# Minibinder mutations against an RNA polymerase sigma-70 region 2 domain-containing protein

The target is an RNA polymerase sigma-70 region 2 domain-containing protein.

Target sequence: MSAFSQAPKHEEFMALFVRHEPAIHSFLASLLANLDDAEVVMQETSMAMWKKFGQFETGTSFRNWAFQIARFEAMNFRRKRQRDRHFFSDELVRLLADDAAQHAAQLEEERRVLVHCVARLDPRDRGLLSGCYREGSTIKVYAERVGRTPNAVRKHLARIRTALSLCVRQILGLDGV

Starting minibinder: MSEVERALAEIREIGRMFRRYQRGGTEAELDRTFARLEALKREIEAAGLSDEDYRRFVREAAAEYPLFGDQLERLLFD

Predicted complex (target, then binder):
Amino acid sequence: MSAFSQAPKHEEFMALFVRHEPAIHSFLASLLANLDDAEVVMQETSMAMWKKFGQFETGTSFRNWAFQIARFEAMNFRRKRQRDRHFFSDELVRLLADDAAQHAAQLEEERRVLVHCVARLDPRDRGLLSGCYREGSTIKVYAERVGRTPNAVRKHLARIRTALSLCVRQILGLDGV
Amino acid sequence: MSEVERALAEIREIGRMFRRYQRGGTEAELDRTFARLEALKREIEAAGLSDEDYRRFVREAAAEYPLFGDQLERLLFD
């Protein structure tokens, strides 16, 4: 694509973006309930909008187009942040603990059992967990790095998650919680 | 209908919902669209598709929704 064919799109994008930026920011703030997070995701959203503007269909709503992109970025941000901060300490415990969560000793026991179950995984499974949850990593990035398809990594993670859940439930006797 | 075919039919409907929203939909319509997308993600994760079926799904879904294909792939792959 030539530089001349892109120049009018750049000006059009900037005019539309400046006009709609406050609405996009407010939308993100409502989704994330945290202004610092909304600012981070706003930056990601603006970059995605810039990259995709050549695909924006003239005559449709720029606001709604932007809200679609913003919603995708907010969802990705939330999922990535939860995975990065909480996998071994919180994920299974939160699923098990919603009904029993007010008991700190039970929560600590469940965490301890989860750590035990993770230690029983073979080294390949532990390596996959640590690789996928390394800072800046996604399933796609990890899969490319190790020469596997993203689907194969997702299926492997699903098997590990099932094995951990069964291990924890068997040790704690939490069938049907 | 196979699990892949059901999933592709759902992606096509979700794509139509996104296009309708972009033409003048409401925030409630956007919420419903993303709720369906999240439900589809859970269904695919539960289905345990073969690698071949999953690759077919991703390829065909990206073809149906190229504007957001990279974002959709990131969301579906988690």

All structures and binding outcomes here are computational predictions, and none comes from an assay.

## D78A

The binder's last residue, Asp78, forms a salt bridge and a backbone hydrogen bond with target Arg83. With D78A, the binder is predicted to bind about as tightly as the starting design, which remains the reference. Alanine only grazes target Arg79, so the terminal charge pair seems dispensable.

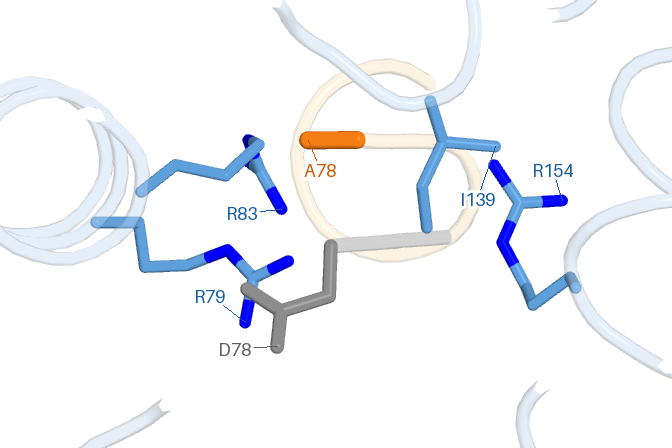
D78A, with the old side chain in gray, the new one in orange and target Arg79, Arg83, Ile139 and Arg154 in blue. Only one of the repeated predictions is pictured each time, with dashes for its possible hydrogen bonds; a bond that most other predictions lack is treated as absent in the text.

## K41L

Lys41, on binder helix 2, lies against target Arg79, another positive charge. The predicted verdict on K41L is a large gain, and this variant becomes the reference. Leucine only brushes target Met75 and Arg79, so the benefit probably comes from relieving repulsion. Binder Glu45 also gains a salt bridge to Arg79, and binder Tyr65 a hydrogen bond to target Gln68.

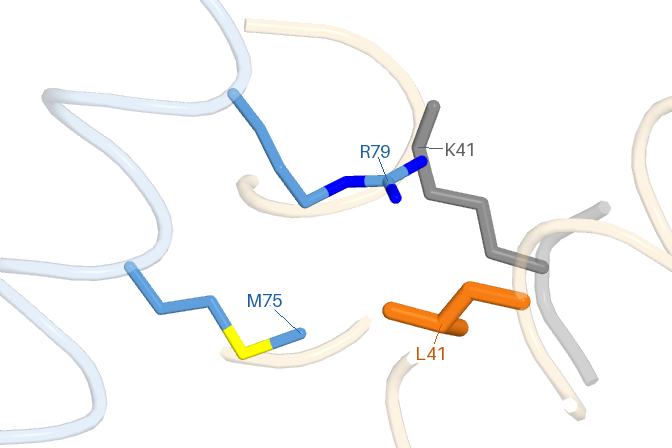
K41L beside target Met75 and Arg79.

## E45D

E45D shortens the helix 2 side chain that now pairs with target Arg79. In this model, it leaves binding no better or worse, and the reference keeps Glu45. Aspartate bridges to target Arg79 and Arg154, suggesting that either acid serves here.

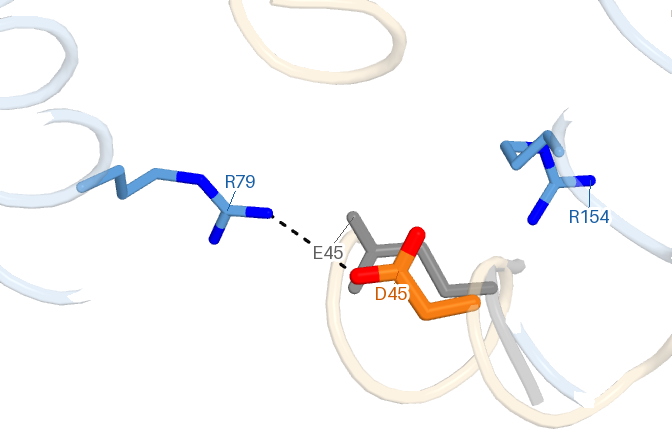
E45D with target Arg79 and Arg154.

## L30Y, S50W and F77I

Binder Leu30 on helix 2 rests on target Phe67, loop residue Ser50 skims target Asn151 and Lys155, and Phe77 on helix 4 meets target Pro150, Asn151 and Arg154. Predicted affinity for the L30Y, S50W and F77I variant falls sharply.

Tyr30 hydrogen-bonds to the backbone of target Phe67, while Trp50 and Ile77 find no lasting partner. The binder shifts, losing hydrogen bonds to target Asn64 and Gln68. The bulkier tyrosine may displace it, but no mutation is tested alone.

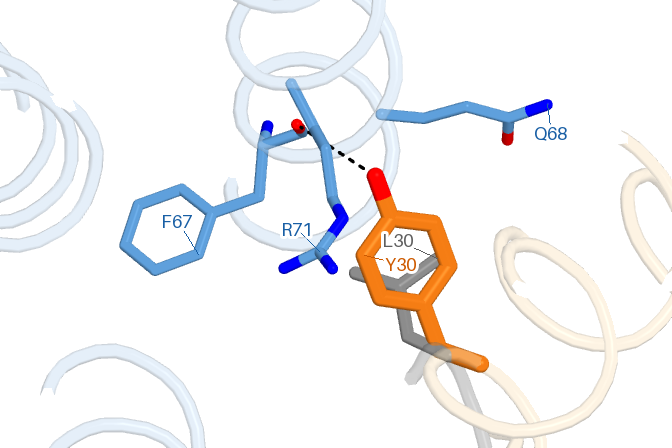
L30Y overlaid near target Phe67, Gln68 and Arg71.

## L41Q, L76E and F77L

Binder Leu41 lightly touches target Met75 and Arg79. On helix 4, Leu76 grazes target Arg154, which binder Phe77 also contacts. With L41Q, L76E and F77L, the binder is expected to bind far more loosely.

The pose moves: Gln41 hydrogen-bonds to target Arg79, Glu76 skims target Phe87, Phe88 and Ser89, and Leu77 has no stable contact. Making the leucine positions polar may be costly, though the effects cannot be separated.

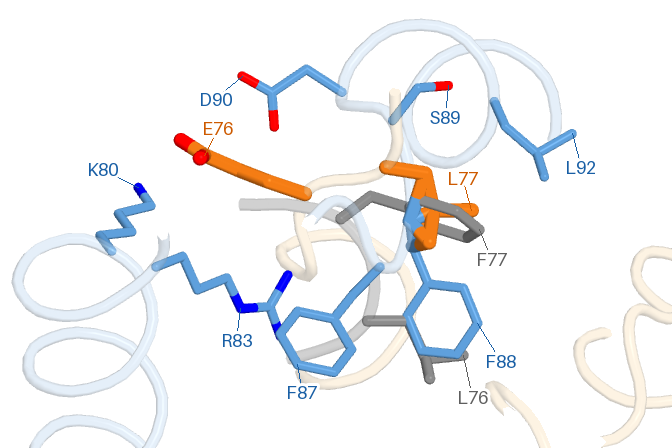
F77L and L76E overlaid near target Arg83, Phe87, Phe88 and Ser89.

## G25S

Gly25, in the loop after binder helix 1, hydrogen-bonds through its backbone to target Asn64. The computed verdict on G25S is a loss. Serine keeps that bond, and contacts elsewhere are both gained and lost, offering no clear explanation. The loop may prefer a backbone shape that glycine adopts more easily.

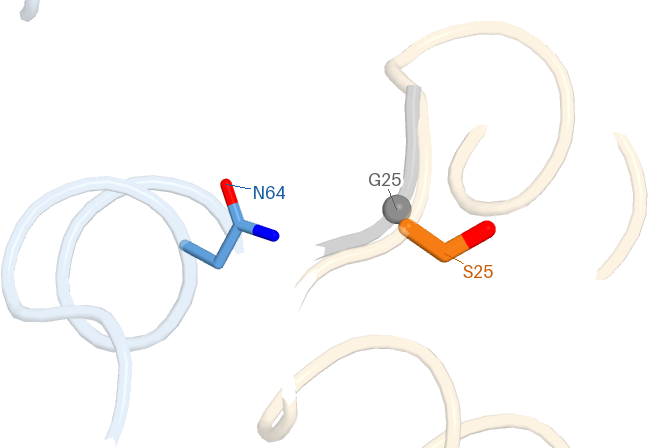
G25S next to target Asn64.

## F18L, Q71F and F77L

Phe18 on binder helix 1 sits against target Gln68 and Phe72. Gln71 on helix 4 touches target Lys52 and Phe72 and hydrogen-bonds to Glu73, while binder Phe77 meets the patch around target Asn151. In this model, F18L, Q71F and F77L together improve binding, and all join K41L in the reference.

Leu18 keeps the same partners and adds a backbone hydrogen bond to target Gln68. Phe71 spreads across target Lys52, Ile69, Phe72 and Glu73, and Leu77 makes no lasting contact. The ring's broader packing plausibly outweighs the lost glutamine hydrogen bond, although this variant alone cannot assign credit.

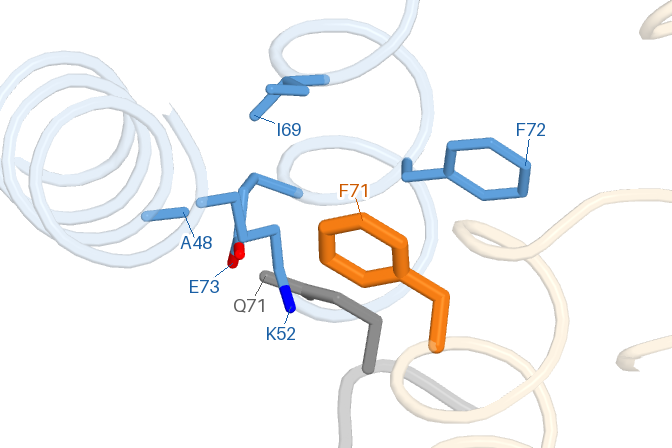
Q71F among target Lys52, Ile69, Phe72 and Glu73.

## L67F, D70E and R74L

On binder helix 4, Leu67 contacts target Gln68 and Ile69, Asp70 pairs with target Lys52, and Arg74 with target Glu73. Predicted affinity drops steeply with L67F, D70E and R74L.

The new ring lies against target Lys52, Ile69 and Phe72, Glu70 bridges to target Lys51 and Lys52, and Leu74 scarcely reaches target Asn76. Losing the Glu73 salt bridge or crowding binder Phe71 could be responsible.

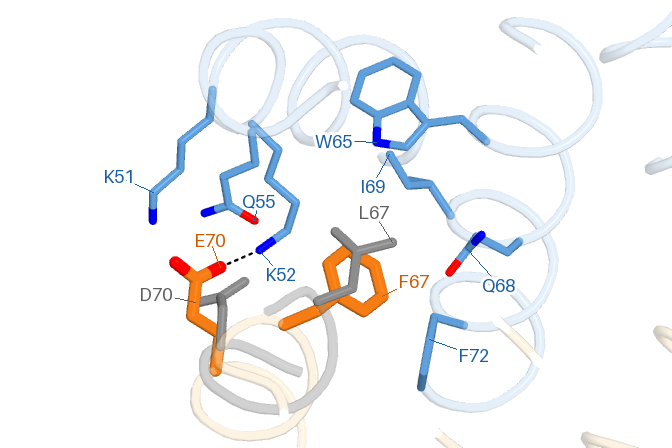
L67F and D70E with target Lys51, Lys52, Ile69 and Phe72.

## Q22F, D31N and L41A

Gln22 on binder helix 1 hydrogen-bonds to target Thr60, Gln68 and the Ser61 backbone, and leans on Trp65. On helix 2, Asp31 pairs with target Arg71 and Leu41 touches target Arg79. With Q22F, D31N and L41A, modelled binding is much looser.

Phe22 trades the hydrogen bonds for packing against target Asn64, Trp65 and Gln68. Asn31 holds target Arg71 by a hydrogen bond alone, and Ala41 makes only faint contact. Weaker polar anchoring is a likely contributor.

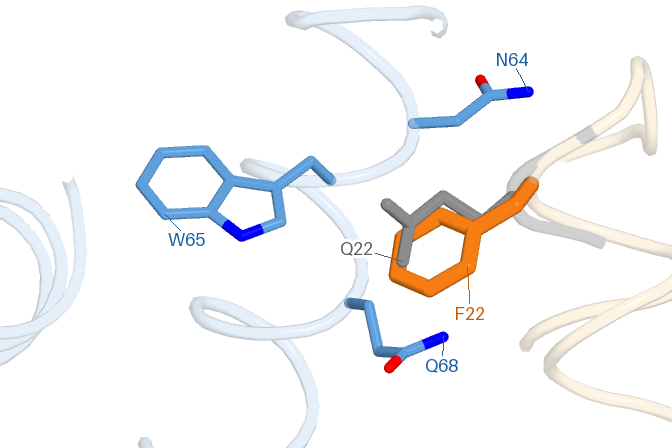
Q22F overlaid near target Asn64, Trp65 and Gln68.

## Y21R, E38I and F68Y

Tyr21 on binder helix 1 hydrogen-bonds to target Asn64 and rests on Gln68. Glu38 on helix 2 touches target Met75 and pairs with Arg79, and Phe68 on helix 4 meets target Phe72. For Y21R, E38I and F68Y, the predicted verdict is a large loss. The variant cannot be placed reliably on the target, so there are no new contacts to explain it.

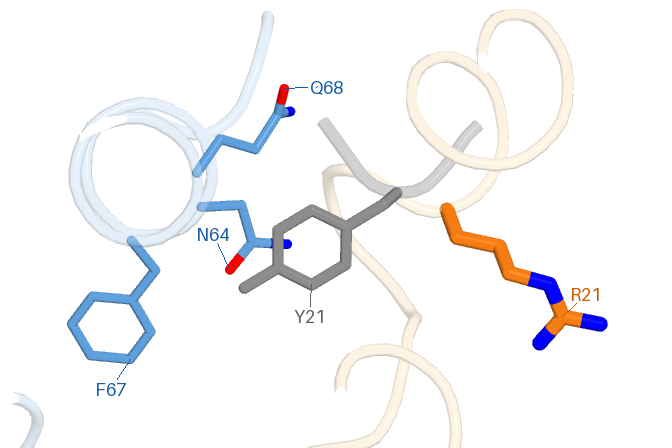
Y21R laid onto the reference pose, with target Asn64, Phe67 and Gln68.

## P66K

Pro66, at the start of binder helix 4, only grazes target Gln55. In this model, P66K leaves the binder far worse at binding, with no trustworthy placement. So faint a contact does not explain the result. Proline may shape the start of the helix, where a positive charge also opposes the helix dipole.

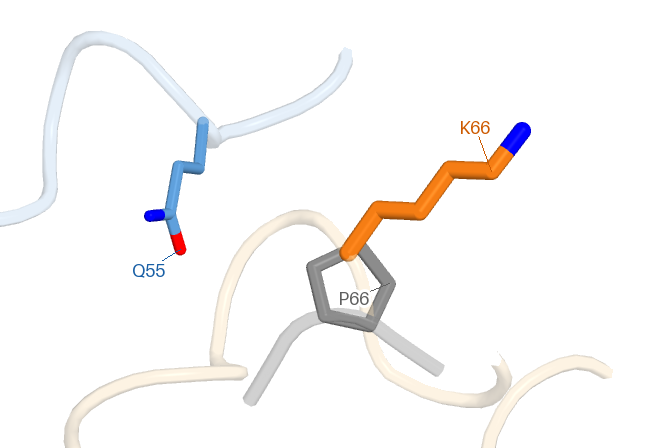
P66K laid onto the reference pose beside target Gln55.

## Q22E

Q22E puts an acid in place of the binder amide that hydrogen-bonds to target Thr60 and Gln68. Predicted affinity goes down. Glu22 retains only the backbone bond to target Ser61. Glutamate is similar in size to glutamine, but its side chain cannot donate hydrogen bonds, which suggests that this site favors the neutral amide.

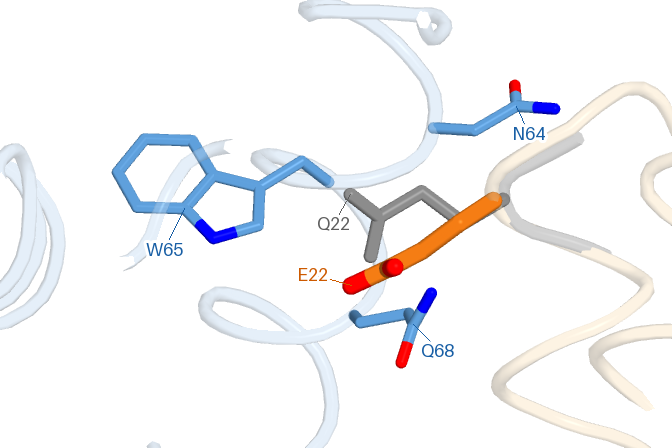
Q22E overlaid near target Asn64, Trp65 and Gln68.

## F71L

Binder Phe71 covers target Lys52, Ile69, Phe72 and Glu73. With F71L, the binder is predicted to hold the target more loosely. Leucine still reaches Lys52 and Phe72 but loses Ile69 and Glu73. This isolated mutation suggests that the ring's size and shape matter beyond hydrophobicity alone.

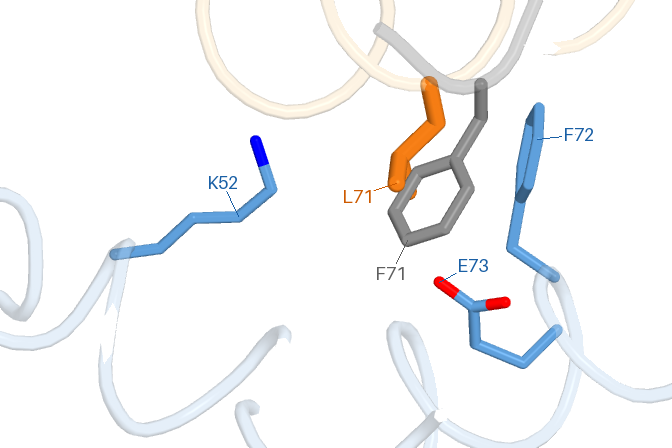
F71L overlaid near target Lys52, Phe72 and Glu73.

## Y21Q, L67R and D70N

Binder Tyr21 engages target Asn64 and Gln68, binder Leu67 lies on target Gln68 and Ile69, and binder Asp70 pairs with target Lys52. The computed verdict on Y21Q, L67R and D70N is a heavy loss. No dependable pose emerges, so any reason is tentative, but adding a positive charge and removing a negative one near Lys52 could repel the target.

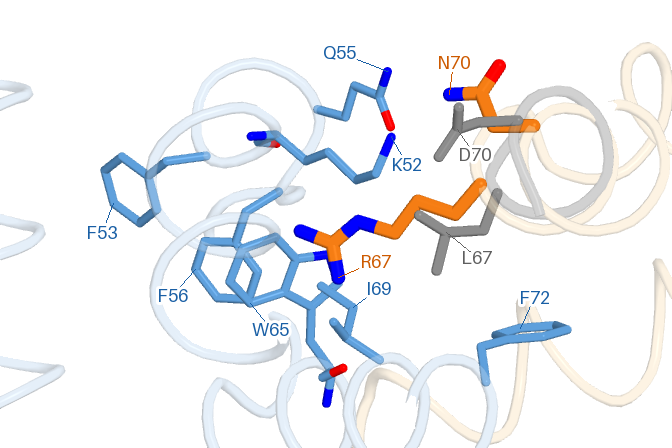
L67R and D70N laid onto the reference pose near target Lys52, Gln55 and Ile69.

## L30S, E38A and L75P

Binder Leu30 contacts target Phe67 and Arg71, binder Glu38 meets target Met75 and Arg79, and Leu75 on helix 4 rests on target Met75 and Asn76. In this model, L30S, E38A and L75P make binding much worse.

Ser30 hydrogen-bonds to target Arg71, Ala38 hardly reaches target Met75, and Pro75 meets target Arg79 and Arg83. Reduced packing, the missing Glu38 salt bridge and helix distortion by proline may each contribute.

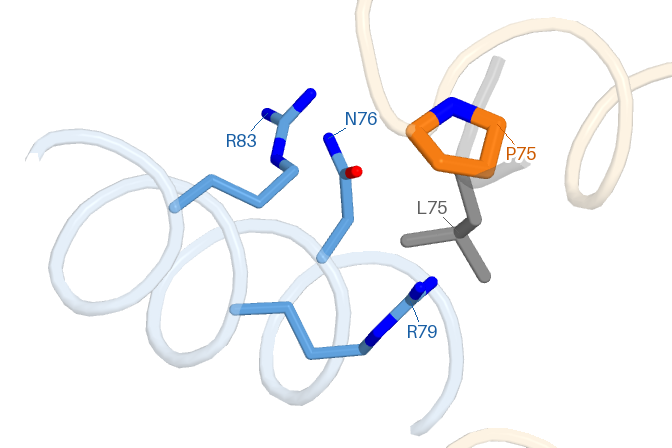
L75P overlaid near target Asn76, Arg79 and Arg83.

## Y21W, L41F and E45I

The side chain of binder Tyr21 hydrogen-bonds to target Asn64, while binder Leu41 and Glu45 engage target Arg79. Predicted affinity for the Y21W, L41F and E45I variant falls far below the reference.

Trp21 reaches target Phe67 but loses the side-chain bond to Asn64. Phe41 lies on target Met75, and Ile45 cannot form the salt bridge. The extra hydrophobic surface apparently fails to replace these polar contacts.

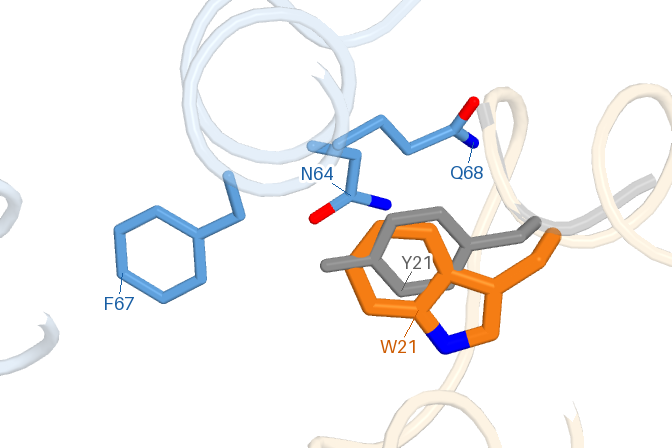
Y21W with target Asn64, Phe67 and Gln68.

## F34E, A46R and L67N

On binder helix 2, Phe34 lies across target Arg71, Phe72 and Met75, while Ala46 has no regular partner. Binder Leu67 touches target Gln68 and Ile69. With F34E, A46R and L67N, binding is expected to be far weaker.

Glu34 gains salt bridges to target Arg71 and Arg78 but leaves Phe72. Arg46 stays unengaged, and Asn67 touches target Lys52 and Ile69. The new charge pairs probably do not repay the lost hydrophobic cover.

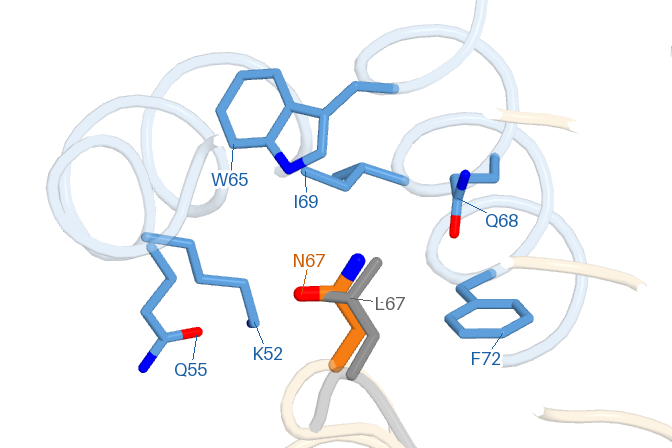
L67N among target Lys52, Gln68, Ile69 and Phe72.

## The design with F18L, K41L, Q71F and F77L

The best design carries F18L, K41L, Q71F and F77L. It is predicted to bind far better than the starting design, with a confidently modelled interface.

Final sequence: MSEVERALAEIREIGRMLRRYQRGGTEAELDRTFARLEALLREIEAAGLSDEDYRRFVREAAAEYPLFGDFLERLLLD

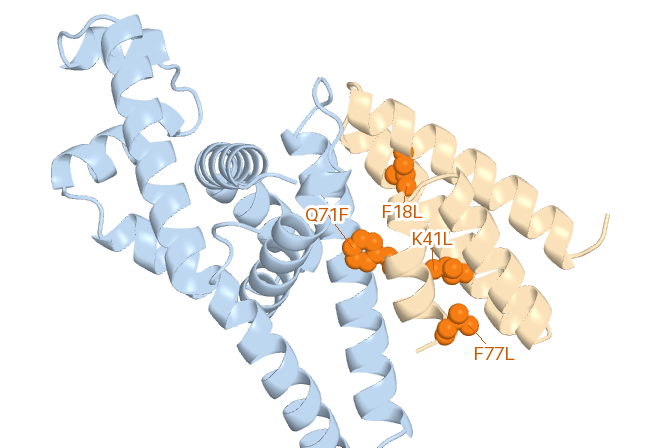
The final complex, with the target pale blue, the binder pale orange and the side chains changed from the start as orange spheres.

## What the predictions favor

The predictions favor hydrophobic cover over target Ile69, Phe72 and Met75, supplied by binder Leu18, Phe34, Leu37, Leu67, Phe68, Phe71 and Leu75. The clearest evidence is at binder position 71, where phenylalanine outperforms leucine. Beside target Arg79, they favor leucine over lysine at binder position 41 and accept either acid at 45.

Around this patch, the favored design keeps Tyr21, the Gln22 amide and Gly25 for hydrogen bonds to target Thr60, Ser61, Asn64 and Gln68. Its Asp31, Glu38, Asp70 and Arg74 pair with target Arg71, Arg79, Lys52 and Glu73, respectively, although these pairs are tested only in combined mutations. Binder Asp78 appears optional.

The changes to avoid in the binder are a positive charge at 41, an acid at 22, serine for Gly25 and lysine for Pro66. Combinations that trade polar anchors for hydrophobic bulk, or make the hydrophobic face polar, are also predicted to bind much more weakly.